A patch that mixes positive charges with exposed aromatic rings poses an awkward chemical problem: a binder has to cover the greasy surfaces without stranding the charges beside them. The target here, an MmcQ/YjbR family DNA-binding protein from an unclassified Sphingomonas, presented such a patch, much of it on loops. All structures and outcomes below were computed, and none was tested at the bench.

Target sequence: MVDPMSHAAAAALPETAERLSHGSPGFHIVKGRFFAYFWDNHHADGEIAVLVKTSGTAEQAMLIEADPDCYFKPAYLGPSGWVAMRVNGADTDWDRVEDRIAVSWEMIAPSRLLEIGGR

Starting minibinder, 94 residues: MSEYVEVLEEALDKHGVPEEEREKLMKDLLEQLAEALEEIAEKFSPSEEKLRELLKSLAIYLSNEFFGKDEEDEKAAEKAYDKFEEFVEEEEEQ

Backbone model:
């Protein structure tokens, strides 16, 4: 199940829309690109994750190494530099998740929106 | 077999990628496809025909990751990724 707080955070970014992508919520710039997904892990019981873009596989690897309890490499999106953040526990650091969603959004946002929605 | 190369080359043309940048970007894109292919082949051993189909779909998706700008690009990428995800989900549920 998608956590309402994660949805609200992603939806609050300027000109952001949500739509289902292969049965899971995807968050994108209106008429633009996806910057986050909320996945109820396809095959792992109890793994609920927010997927966000990073600057590439080097940053992805650094995040996973720094906190492997939180970050993991998503199947098949991993080669493009996306990283998954576990959010299925009560001790989930939602501030960190929200920050990562915003960073992902900033990576694909038009310059006009960066002036409005920048962190 | 070359359909995925054509997808990538068309994306470079469509988005006006400078000639001097094309070799590096193609190398990066092909490396990412190769990594995904190895993962698929190692885990699932799909037929050669299925691999070709998945590579084309992944090429469309990765082109959007690198160059996509509009809603049309995202819809094409989403459709291509859905095929890929359906394959992966079916195999992993077994």

In the starting model, binder helix 2 lay against target Y76 and P79, helix 3 reached R33, K53, L77, S80 and W82, and helix 4 ran from K31 past F34 to H22. Each round mutated the current lead, initially this starting design.

## Round 1

F44D+E74Q was predicted to be tolerated, leaving the lead unchanged. Binder Q74 replaced a salt bridge to target R33 with a hydrogen bond, while keeping its packing and its bond to the F34 backbone. That suggested the charge at 74 was dispensable. Loop residue 44 lost only a glancing contact with target Y76.

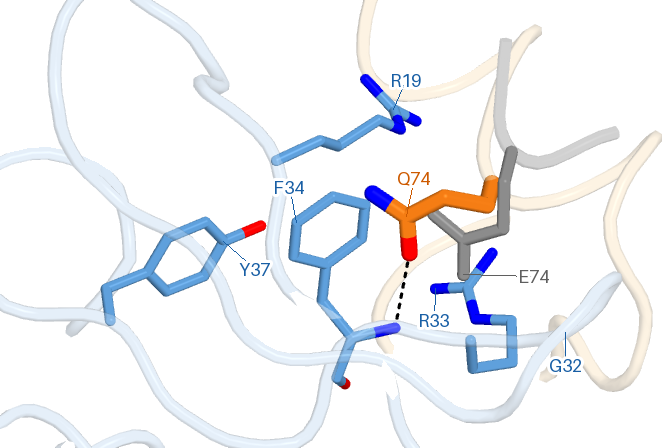
E74Q beside target R33 and F34, with the old side chain gray, the new one orange and target residues blue. Each close-up shows one of several predicted models, with close polar atoms joined by dashes; the text counts only contacts that most of the models share.

## Round 2

E65W+E78W was predicted to be damaging and was dropped. Binder E65 had formed salt bridges with target R33 and K53, and E78 with R19. The variant could not be placed reliably, but replacing both acids with bulky indoles plausibly left those basic residues without partners.

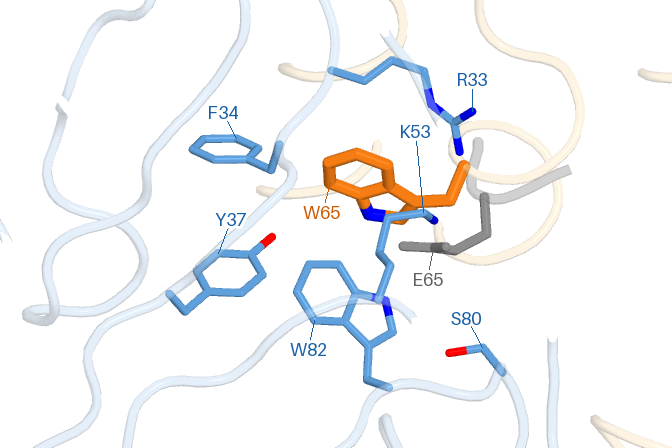
E65W laid onto the earlier pose, near target R33, K53 and W82.

## Round 3

The prediction for K43F+Y61W was damaging, so the lead stayed. Binder Y61 had rested against target L77, while K43 only grazed Y76. With the variant's position uncertain, the contacts could not show whether either larger side chain caused crowding.

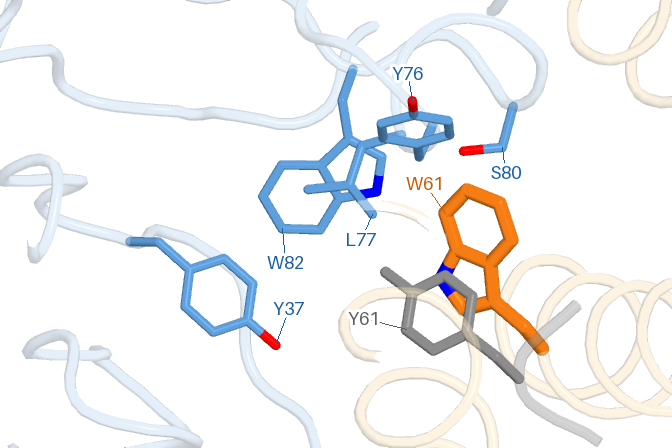
Y61W among target Y76, L77, S80 and W82.

## Round 4

E35W+E85S was also predicted to be damaging and was discarded. In the lead, E35 on helix 2 lay against target P79, and E85 on helix 4 against H22. Serine may have been too short or tryptophan too bulky, but no dependable arrangement emerged to support either idea.

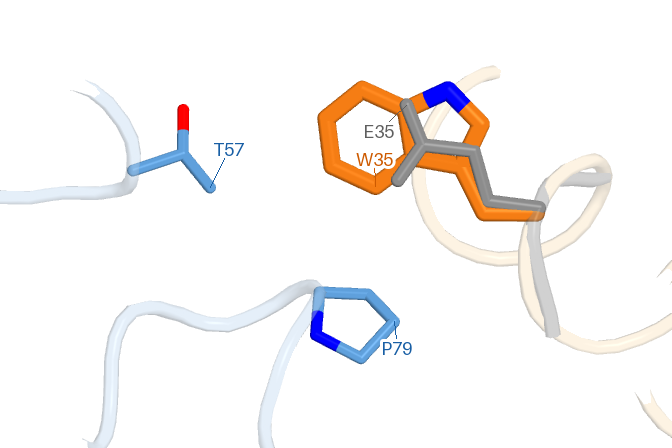
E35W superimposed on the earlier pose, with target T57 and P79.

## Round 5

F44H+E65D came out as tolerated in the prediction and was not adopted. Binder H44 gained a hydrogen bond to target Y76. The shorter D65 gave up contacts with target S80 and W82 but kept the salt bridges to R33 and K53, suggesting that charge mattered more than reach here.

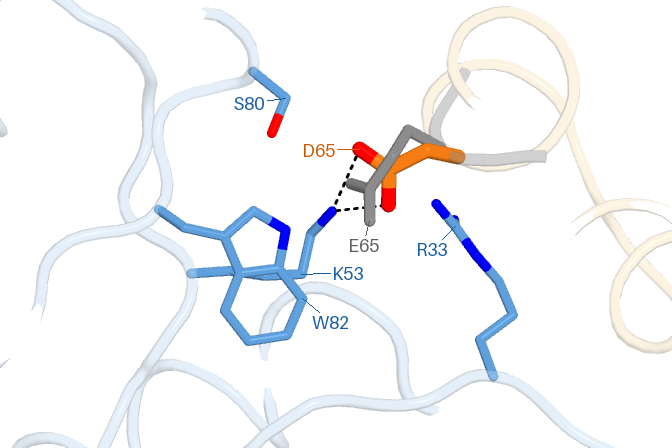
E65D with target R33, K53, S80 and W82.

## Round 6

Together, I40M+E71S+D82W were predicted to be damaging, and none was kept. Binder I40 had touched target Y76, D82 had touched H22, and E71 had met K31 through packing and a backbone hydrogen bond. The mutations were widely spread and the resulting placement was doubtful, so the cause remained open.

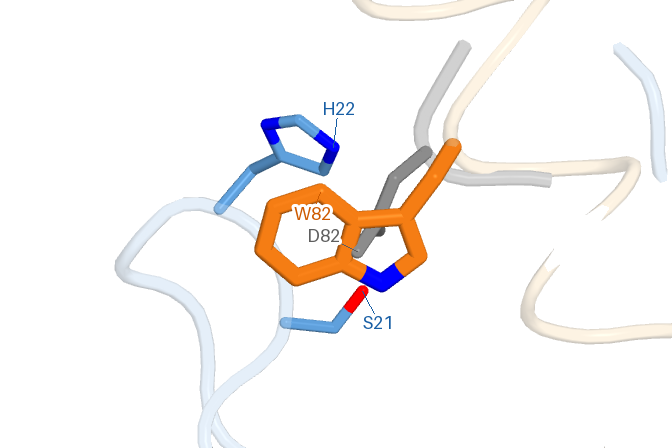
D82W next to target S21 and H22.

## Round 7

E35K+F44L was predicted to be tolerated, without displacing the lead. It reversed the binder's charge beside target P79 and removed a ring that had brushed Y76. The variant had no trustworthy docked position, making this weak evidence that either site was permissive.

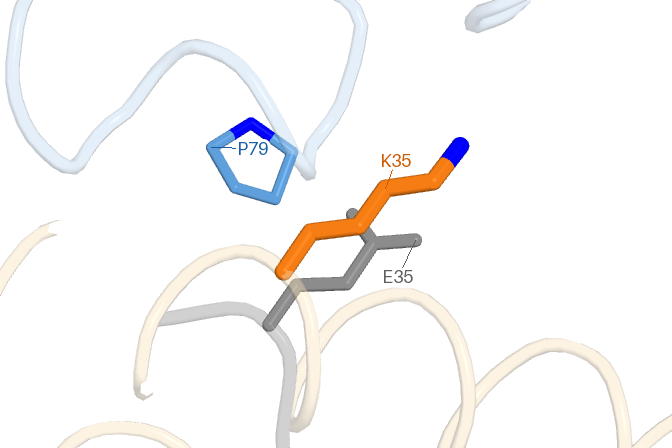
E35K beside target P79.

## Round 8

I40F+D70W+E74I was rejected with a damaging prediction. Binder I40 had leaned on target Y76, loop residue D70 had skimmed K31, and E74 had bonded to R33 and the F34 backbone. An isoleucine side chain cannot make those polar bonds, a possible cost, although the new geometry was unresolved and both added aromatics were also suspects.

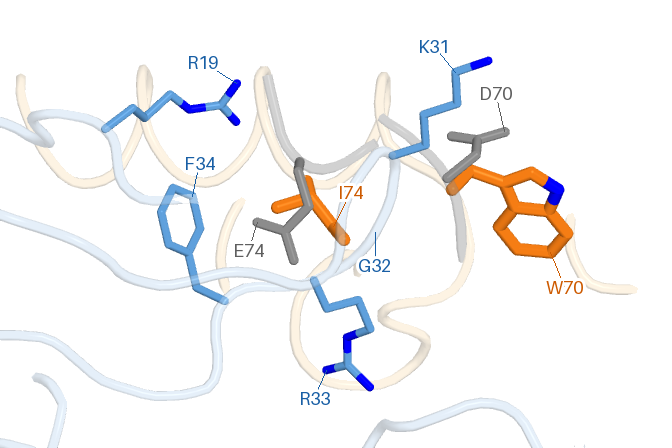
E74I and D70W laid onto the earlier pose, near target K31, R33 and F34.

## Round 9

K69L+E74Y was predicted to be damaging, and the lead held. Binder K69, in a loop, had no lasting target contact, whereas E74 had paired with target R33. Because the variant's placement was unreliable and the mutations came together, neither could be blamed individually.

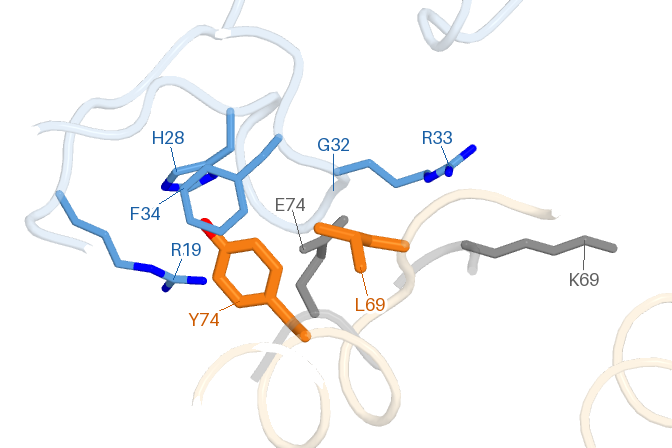
E74Y and K69L overlaid on the earlier pose, with target G32, R33 and F34.

## Round 10

For Y61F+E92K the prediction was neutral: tolerated, but not carried forward. Binder residue 61, which had contacted target L77, kept its ring and lost its hydroxyl, while 92 reversed its charge at the fringe of target H43. The modelled complex was too uncertain to read new contacts from.

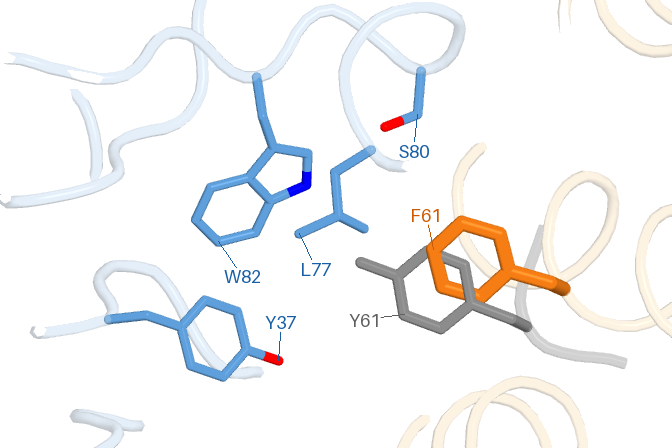
Y61F near target Y37, L77, S80 and W82.

## Round 11

E31G+D70S+E74Y+E85F was predicted to be advantageous and became the current lead. Where binder E85 had rested on target H22, F85 nestled among W39, H42, H43 and Y76. A phenyl ring suits such aromatic surroundings and is cheaper to bury than a carboxylate, an appealing explanation that this combination could not isolate.

Binder Y74 lay against target G32 and R33, giving up the salt bridge, while G31 and S70 made no persistent contact. Elsewhere, binder Y81 gained target Y37 and E65 lost W82. E74Y had also appeared in round 9, so its accompanying mutations evidently mattered.

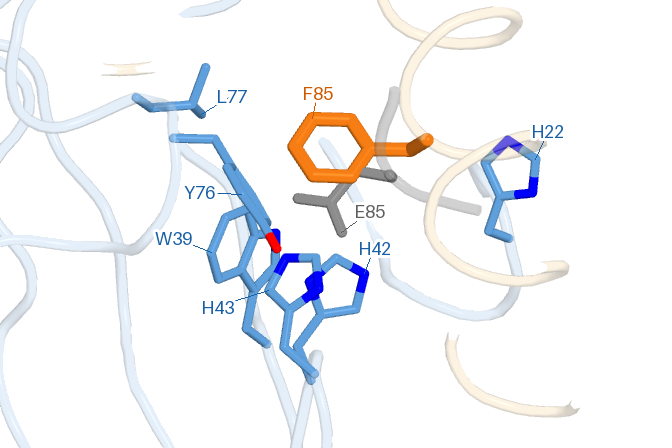
E85F among target H22, W39, H42, H43 and Y76.

## Round 12

E78Y+Y81V was predicted to be severely damaging and was dropped. On helix 4, E78 had formed a salt bridge with target R19 and touched F34, while Y81 had covered Y37 and L77. No credible pose emerged. Losing the acid, or putting a short, helix-disfavoring valine at 81, could have undermined this stretch.

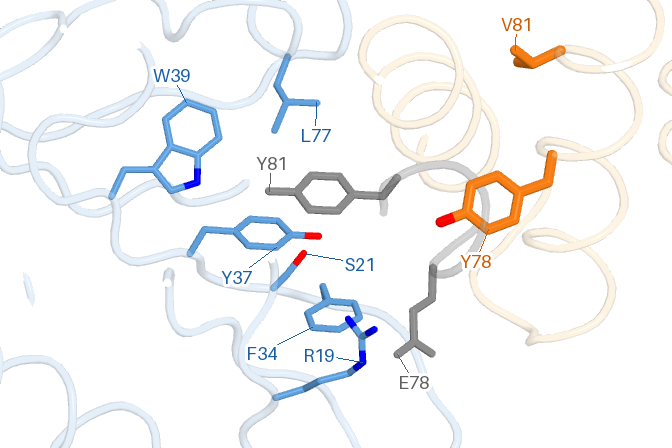
Y81V and E78Y laid onto the earlier pose, with target R19, F34, Y37 and L77.

## Round 13

A strongly damaging prediction ruled out E35K+N64M+E65A+Y81F. In the current lead, binder E35 paired with target K73 and E65 with K53, N64 made a backbone hydrogen bond with R33, and Y81 contacted Y37 and L77. The variant could not be positioned with confidence. Removing the partners of both lysines was a plausible cause, even though E35K had been tolerated in an earlier background.

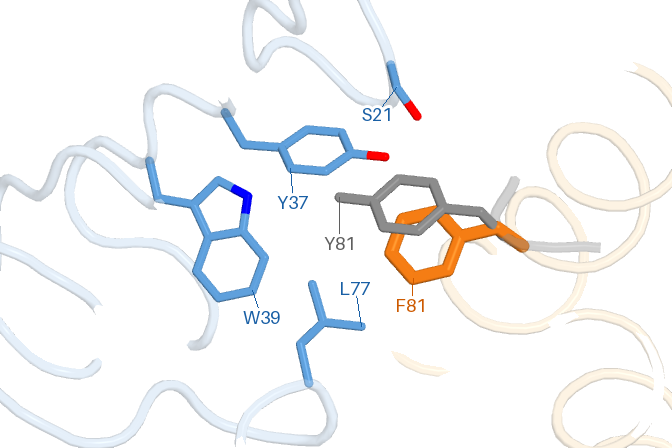
Y81F superimposed on the earlier pose, near target Y37, W39 and L77.

## Round 14

L62R+E89D was predicted to be advantageous, and both mutations entered the lead. On helix 3, the longer R62 settled against target S80, which leucine had scarcely reached. On helix 4, D89 kept the hydrogen bond to target H22 and added one to H43. Binder D82 shifted its hydrogen bond from target S21 to the H22 backbone, and F85 also picked up H22. Either the added reach or a better fit around the histidines could have helped.

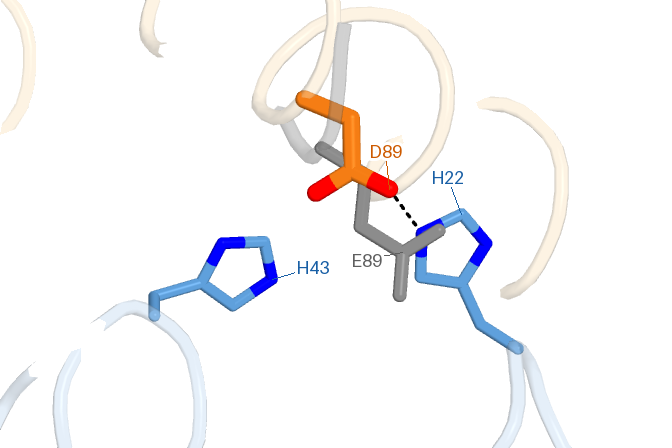
E89D with target H22 and H43.

## Round 15

K24R+Q32E+Y81L took over as lead with an advantageous prediction. Binder residue 24 made no stable target contact in either form, and E32 touched target P79 and S80 as glutamine had. L81 kept target Y37 but lost S21 and a hydrogen bond to W39. Meanwhile, binder E65 and Y74 gained hydrogen bonds with target R33, and E78 traded its R19 salt bridge for contact with Y37. These mixed changes did not clearly explain the gain.

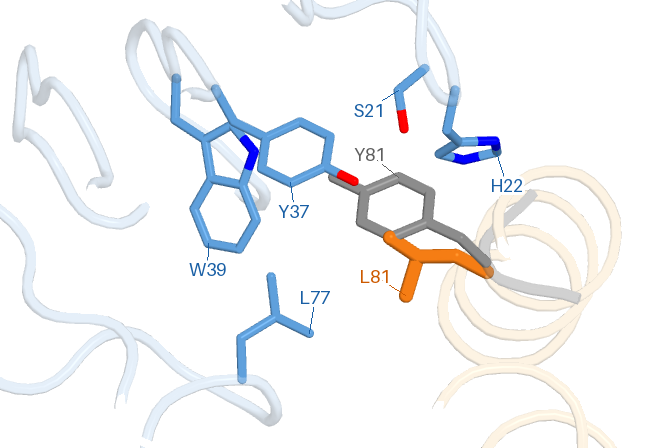
Y81L beside target S21, Y37, W39 and L77.

## Round 16

Y74D+D89E was predicted to be highly damaging and was not kept. Binder D74 still touched target G32 and R33, and made a salt bridge to R33 in place of tyrosine's hydrogen bond. E89 held target H22 but lost H43. The missing ring or the longer acid may have been responsible; either way, the added salt bridge did not rescue the design.

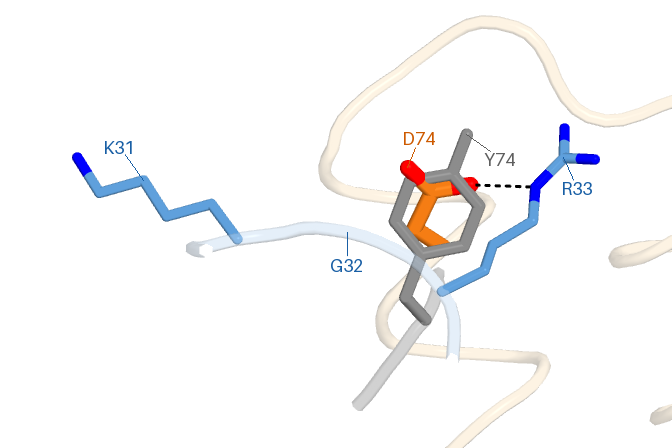
Y74D against target K31, G32 and R33.

## Round 17

E39Q+K43R+Y61I+E65I, predicted to be severely damaging, left the lead in place. Binder E39 had lain against target Y76 and bonded to its backbone, with K43 at that residue's edge. Y61 had covered target L77, and E65 had paired with K53. The new pose was indeterminate, but two beta-branched residues in helix 3, replacing a ring and an acid, were plausible liabilities.

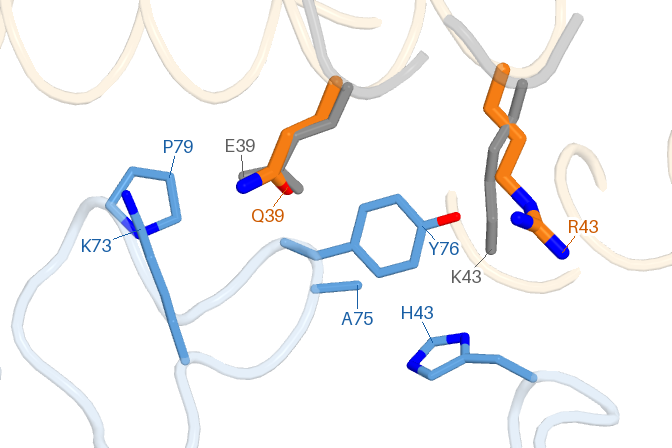
E39Q and K43R near target K73, A75, Y76 and P79.

## Round 18

A36V+L58M was predicted to be advantageous and was adopted. Both original residues had only marginal target contacts. Now V36 on helix 2 pressed against target P79, and the flexible M58 on helix 3 reached Y76, while binder I40 lost its contact there. These modest hydrophobic changes probably fitted that surface better, though their contributions were not separated.

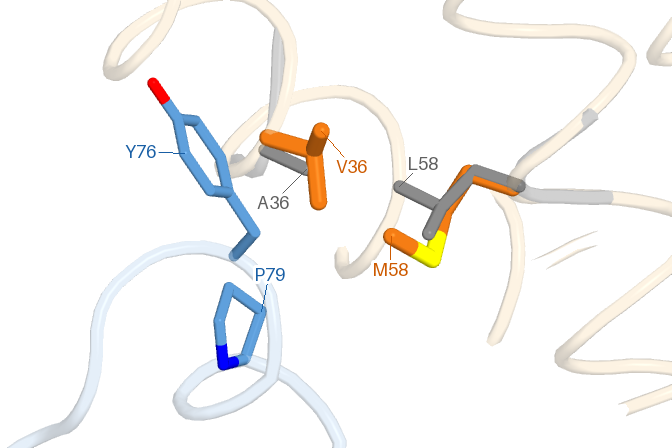
A36V and L58M with target Y76 and P79.

## The resulting design

The round 18 lead was the best overall, predicted to be far better than the start, with a confidently modelled interface. It carried K24R+E31G+Q32E+A36V+L58M+L62R+D70S+E74Y+Y81L+E85F+E89D.

Final sequence: MSEYVEVLEEALDKHGVPEEERERLMKDLLGELAEVLEEIAEKFSPSEEKLRELLKSMAIYRSNEFFGKSEEDYKAAEKALDKFFEFVDEEEEQ

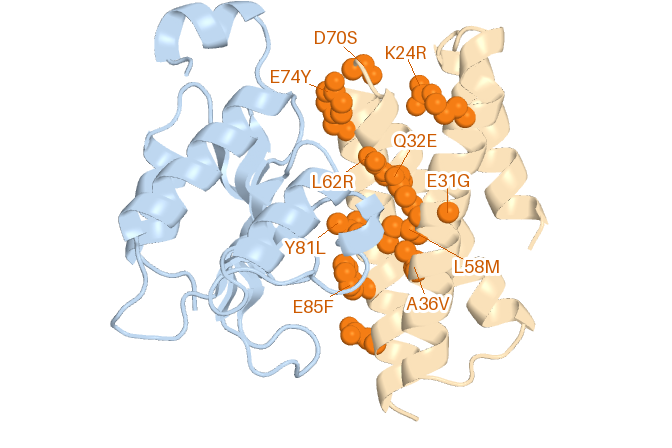
The whole final complex, with the target pale blue, the binder pale orange and side chains that differ from the start as orange spheres.

The predictions favored hydrophobic packing bordered by well-placed polar groups. For packing, that meant an aromatic at binder 85 among target H22, W39, H42, H43 and Y76, tyrosine at 74 against G32 and R33, and a ring of tyrosine or phenylalanine size at 61 over L77. Moderate nonpolar side chains suited 36, 58 and 81, with a long arginine at 62 reaching target S80.

Among polar positions, the predictions favored an acid at binder 65 for target K53, glutamates at 35 for K73, at 39 for the Y76 backbone and at 78 for S21 and Y37, and the short aspartate at 89 beside H22.

They disfavored every variant that removed the acid at 65 or 78 or introduced tryptophan, along with the combinations containing valine at 81 or aspartate at 74. Since mutations always came in groups, each of these preferences remained an inference about what this target wants.